Mutations in a minibinder against a DUF6879 domain-containing protein

The target was a DUF6879 domain-containing protein from Actinomycetes.

Target sequence: MLHVVGDEVFEPLFRAARRYAFHLEVQDTYGVADEVEALRRWEAGETYEPEEQPDSWKAWDDLVIETAGRGVAIERLRVVTVPHSTYTRWLLSETANNVETGEVVRWLPRHLTDPAEVPDDDYWLFDDETVAFTTFAETGEFMGLSITNDPGIVGLCVRARGTLWPKGIDHARYADSEYAHAT

Starting minibinder sequence: MKVLAENLFELDIQVGDTVFEAEVRIVVENGEVKEMFIDFDGSKDKFPLGVRELSRKALEELQEYLREQQ

Computed backbone of the complex, before any changes:
């Protein structure tokens, strides 16, 4: 059973978490509306002052600080193609911000793992119990969350985390790696 | 699409090469789909490979259906 609902339940999922919240990211480009202006400015070599940034970015930072402050691990694994897409290069330039608020960010070049081990969908996994998928329209607008406790889906997501997370390279080391600078 | 009852539907949703038969219950507010509950026969390996696409397509189809009823 999937429950598709608005984003108002996203923060409650983090507040309910006791052990970890794990995010898998498997795409080299996303059409997320909230990121369009940031990416455009970055490509143009323009600054993007904090007061110009979406309120959602500040809200996310606050949620991470609060959640990590309770001792909950916030894990992010980025499975990427090397050489990096333009979008991935932008993410790399922004990831220090995620680490500063308390996220543990790792990177996994696709060629370092069997493609069959990588799910086709991004997801959040909470405490081996709940999976949430963020749903976007073809336009890139956020449509809601698809939430489930189904043992089959949760089991697949737990196994993917168990296989992939240990293979990830911590951001500090990844930023200095040959993969981060490949052309 | 089959209408099974008020706010209850049977949809065939294509995700990649797979067609999922889904039973979908909706909550409607102000002529819009507010929530969906999707139950489908998808115990195979393909289920995690399209949850976002499955959800998106279901919402788009039912939103259009509601528009046509107005």

All structures were predicted, and every binding outcome was computed from their interfaces rather than measured.

The first trial changed binder Arg56 to Asn in the helix, and predicted affinity stayed about the same. Arginine had formed a salt bridge with target Glu138 and lain against Met143, whereas asparagine met target Thr135 and hydrogen-bonded to the Phe136 backbone. The new contacts may have offset the lost ones. The starting design remained the parent sequence, the best so far and the basis for the next mutation.

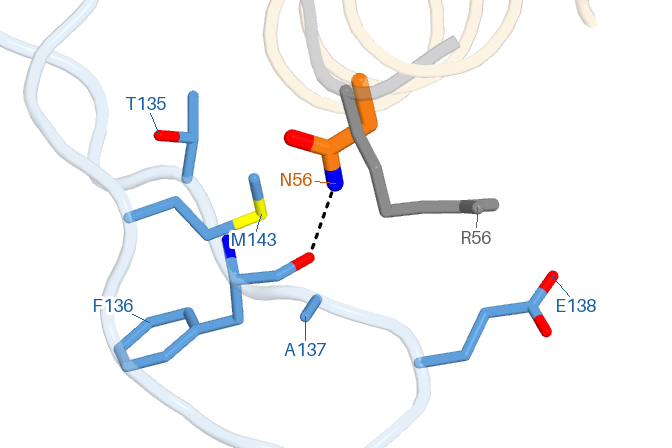
Arg56 to Asn is shown with the old side chain in gray, the new one in orange and target residues, including Thr135, Glu138 and Met143, in blue. Throughout, dashed lines are the polar contacts of just the one model drawn; the text goes by what most predictions agree on, which may be fewer bonds.

Met36 to Asn, in the binder's fourth strand, gave a far poorer predicted binder and was discarded. Both residues paired with the backbone of target Val4 and rested against that valine, so the contacts did not explain the drop. Asparagine is polar and less suited to strands, and may have unsettled the binder's own fold.

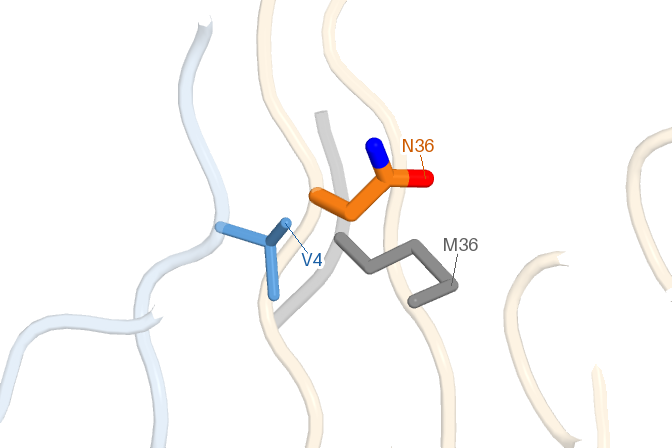
Met36 to Asn is shown beside target Val4.

Phe37 to Tyr, in the same strand, was predicted to be tolerated. The ring still lay against target His3 and added a hydrogen bond to it. That bond brought no evident benefit, perhaps because water competes for such partners, and the parent sequence was kept.

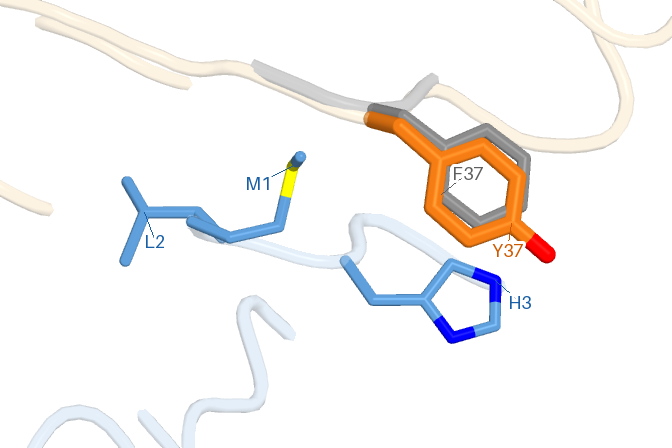
Phe37 to Tyr is shown with target Met1, Leu2 and His3.

Changing Leu49 to Ile, in the loop before the binder's helix, left predicted affinity level. Leucine had touched target Pro119 and Asp120, while its isomer reached only Asp120. Nearby, binder Arg52 lost its hydrogen bond to the target Thr134 backbone and gained contact with Asp122. These shifts apparently balanced, and leucine stayed.

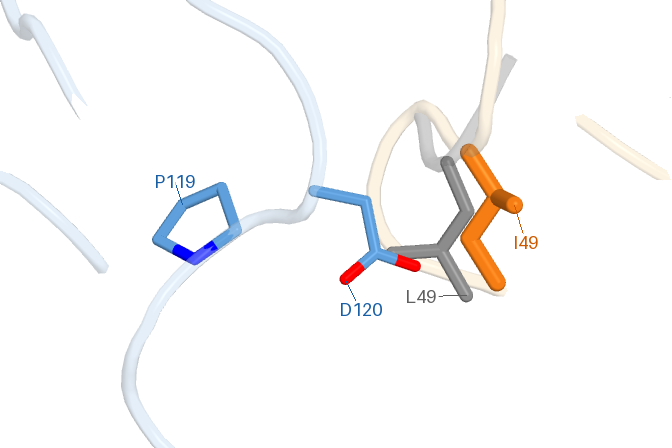
Leu49 to Ile appears next to target Pro119 and Asp120.

With Arg52 to Ser in the helix, predicted affinity increased. Arginine had leaned on target Asp121, Phe133 and Thr134. Serine gave up that packing, preserved the hydrogen bonds to Asp121 and the Thr134 backbone, and added one to the target Phe136 backbone. A small hydroxyl side chain probably fitted against this target strand more easily than a long, charged one. The variant became the parent sequence.

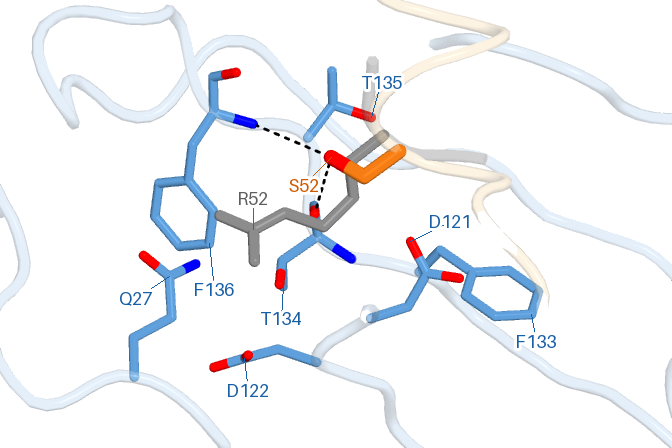
Arg52 to Ser is shown among target residues including Asp121, Phe133, Thr134 and Phe136.

Asp45 to Ile, in the binder loop, was predicted to be severely damaging and was set aside. Aspartate had only grazed target Leu156. The variant could not be placed reliably on the target, so no new contacts were available to explain the loss.

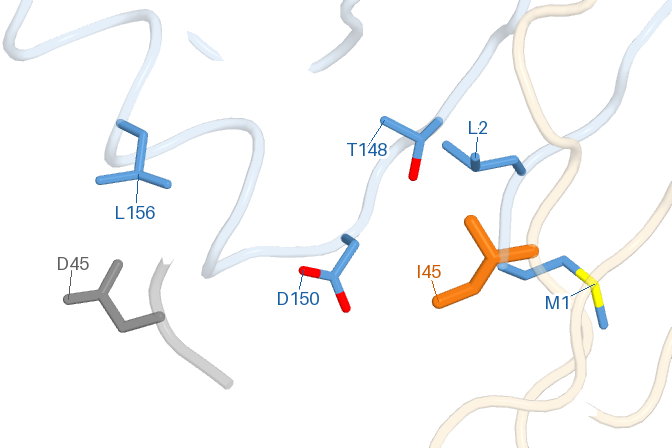
Asp45 to Ile is shown with the variant laid onto the earlier design's pose, near target Met1, Asp150 and Leu156.

Predicted affinity was lower for Ile38 to Trp in the fourth strand, and isoleucine was retained. Tryptophan maintained the backbone pairing and packing with target Leu2 but lost isoleucine's contact with Val4. The large indole may have been awkward to accommodate between the paired strands.

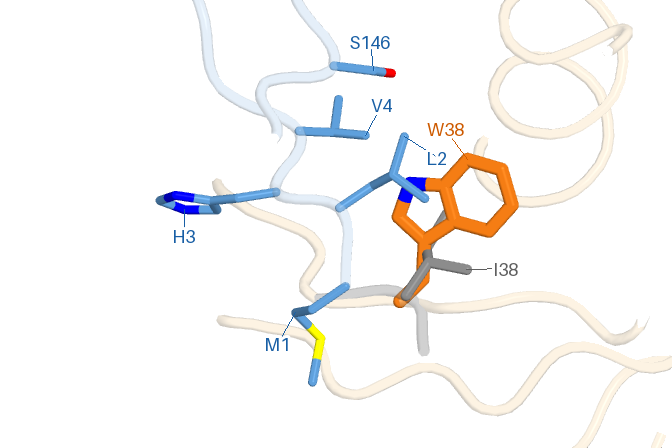
Ile38 to Trp is drawn with target Met1 through Val4 and Ser146.

Ile38 to Val was equivalent by the score, leaving the parent sequence unchanged. Valine also held target Leu2 and lost Val4. This suggested that tryptophan's bulk, more than the missing Val4 contact, had caused the preceding decrease.

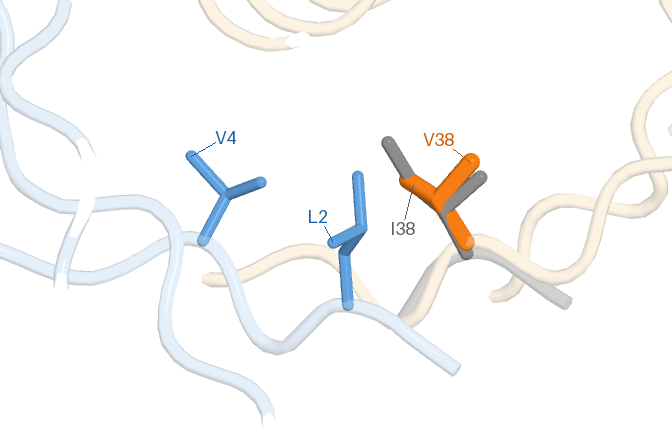
Ile38 to Val is drawn with target Leu2 and Val4.

The loop mutation Phe40 to Ile made little difference to predicted affinity and was not adopted. Phenylalanine had rested on target Leu2, whereas isoleucine found no lasting partner on the target. Binder Phe47 gained contact with target Ile153 as binder Pro48 lost its packing against target Pro119 and Asp120, so the loop may have adjusted at little net cost.

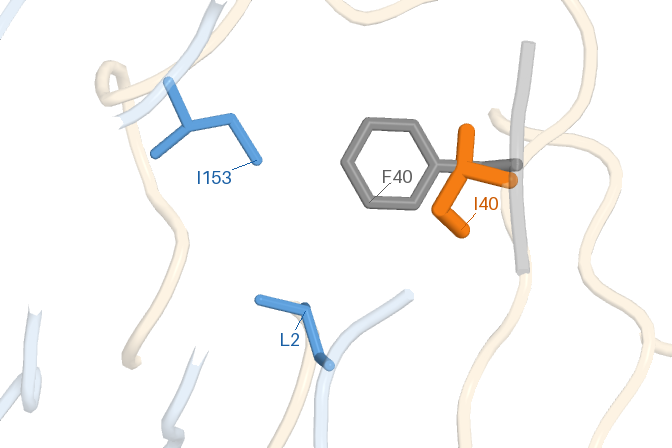
Phe40 to Ile appears with target Leu2 and Ile153.

Val51 to Ile, at the start of the helix, was superior by the score. Both residues sat against target Leu2 and Phe133 and bonded through their backbone to Asp121. The extra carbon plausibly filled this hydrophobic site more fully, and the backbones of binder Leu49 and Gly50 also gained hydrogen bonds to target Asp120. Ile51 joined Ser52 in the parent sequence.

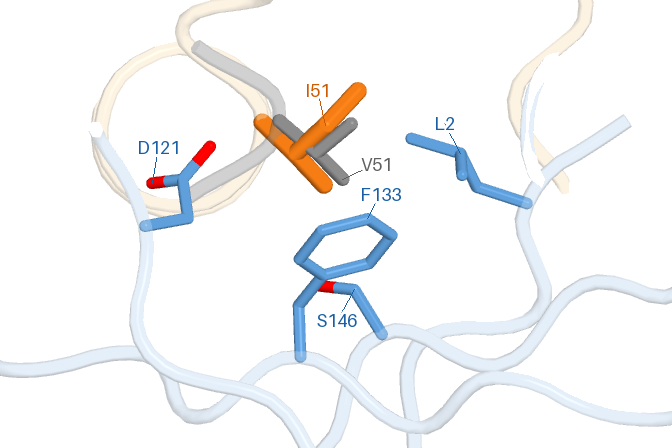
Val51 to Ile is shown with target Leu2, Asp121, Phe133 and Ser146.

The next trial combined Gly42 to Glu with Asp45 to Ile in the loop, and predicted affinity was higher. Glycine had made no consistent target contact. Glutamate hydrogen-bonded to the target Met1 backbone and pressed against Asp150 and Ile153, despite sharing the negative charge of Asp150. Binder Ile45 exchanged aspartate's glancing contact with target Leu156 for hydrophobic packing against Ile153, while binder Phe47 moved from target Leu156 to Glu117 and Val118.

Both mutations were carried forward. Because Asp45 to Ile had fared badly alone, its effect appeared to depend on its surroundings, perhaps on Glu42 anchoring the loop. Ile51 had also been added since that trial, however, so neither loop mutation could be credited separately.

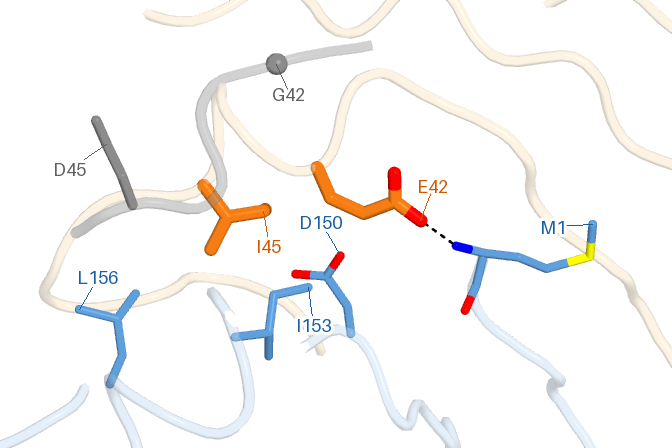
Gly42 to Glu and Asp45 to Ile are shown with the old binder laid onto the new pose, beside target Met1, Asp150, Ile153 and Leu156.

Glu60 to Lys, further along the helix, was predicted to be neutral and was not kept. Glutamate had merely brushed target Met143, and lysine made no persistent contact. The position was probably too peripheral for its charge to matter.

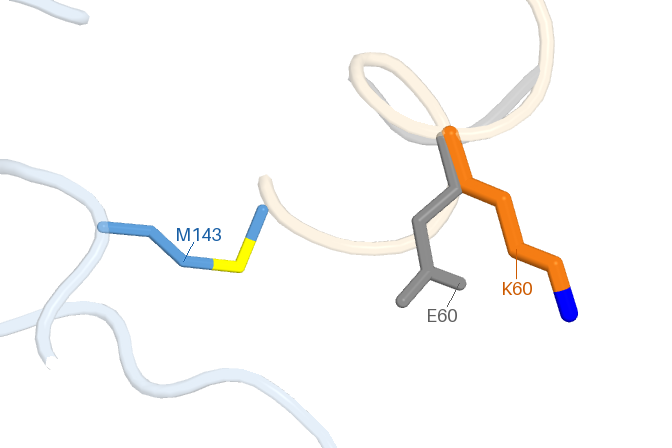
Glu60 to Lys is shown near target Met143.

After the loop mutation Leu49 to Ser, predicted affinity was essentially unchanged. In this parent sequence, leucine lay against target Pro119, Phe133 and Leu156. Serine instead touched target Asp120 and hydrogen-bonded to its backbone, while binder Pro48 shifted onto target Leu156 and Cys157. Proline may thus have replaced some of the lost hydrophobic contact. Leucine was retained.

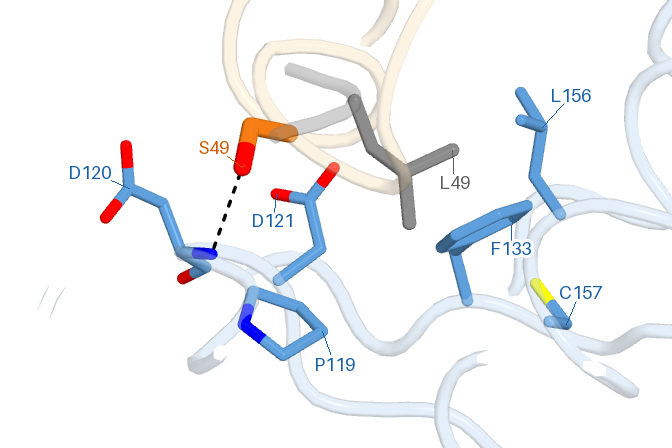
Leu49 to Ser appears among target residues including Pro119, Asp120, Phe133 and Leu156.

Ile38 to Met, in the fourth strand, yielded a comparable predicted binder and was not carried forward. Like valine, methionine kept the backbone pairing and packing with target Leu2 while losing Val4. Its flexible chain presumably fitted where the rigid tryptophan ring had fitted less well.

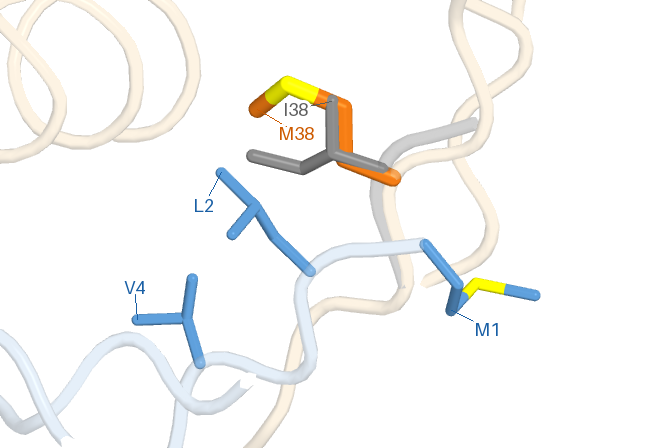
Ile38 to Met is drawn with target Met1, Leu2 and Val4.

Together, Phe37 to Tyr in the strand and Arg56 to Asn in the helix were predicted to be tolerated, as each had been alone. Tyrosine preserved the ring's contacts with target Met1 and His3 and again hydrogen-bonded to His3. Asparagine lost the salt bridge to target Glu138 and only skimmed Ala137, Met143 and their neighbours. The salt bridge therefore seemed dispensable, and the parent sequence stood.

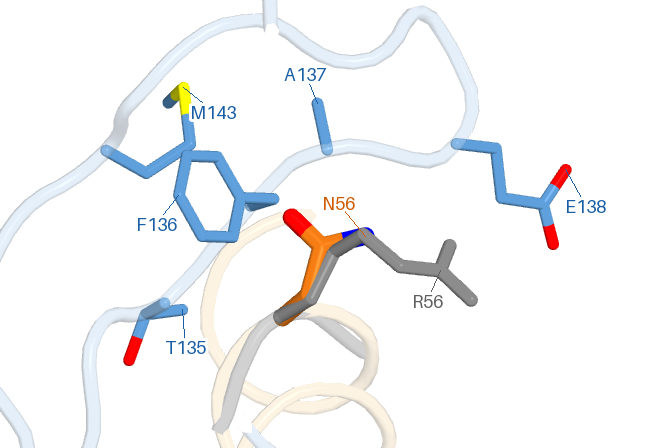
Arg56 to Asn is shown with target Thr135 through Glu138 and Met143.

The best design overall carried Gly42 to Glu, Asp45 to Ile, Val51 to Ile and Arg52 to Ser. It was a far better predicted binder than the starting design, and its interface was modelled with confidence.

Final sequence: MKVLAENLFELDIQVGDTVFEAEVRIVVENGEVKEMFIDFDESKIKFPLGISELSRKALEELQEYLREQQ

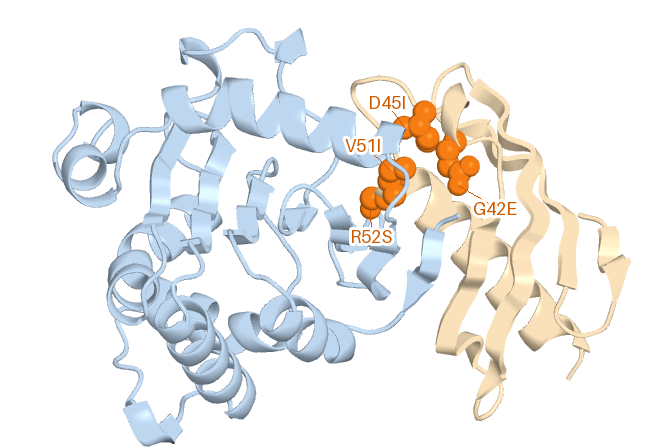
The whole final complex is shown with the target in pale blue, the binder in pale orange and the side chains that differ from the start as orange spheres.

Against this target, the predictions favored a binder strand that paired its backbone with target Val4 and Leu2 through positions 36 and 38. Methionine suited position 36, Phe or Tyr suited position 37, and Ile, Val or Met served at position 38. In the helix, they favored isoleucine at position 51 against target Leu2 and Phe133, and a small hydrogen-bonding serine at position 52 against the backbone of target Thr134 and Phe136. In the loop, they favored Glu42 and Ile45 together beside target Ile153.

Binder positions 40, 49, 56 and 60 accepted the substitutions tried without predicted gain. The choices to avoid, by these predictions, were polar asparagine at position 36, bulky tryptophan at position 38, long arginine at position 52, and isoleucine at position 45 without the accompanying changes at positions 42 and 51.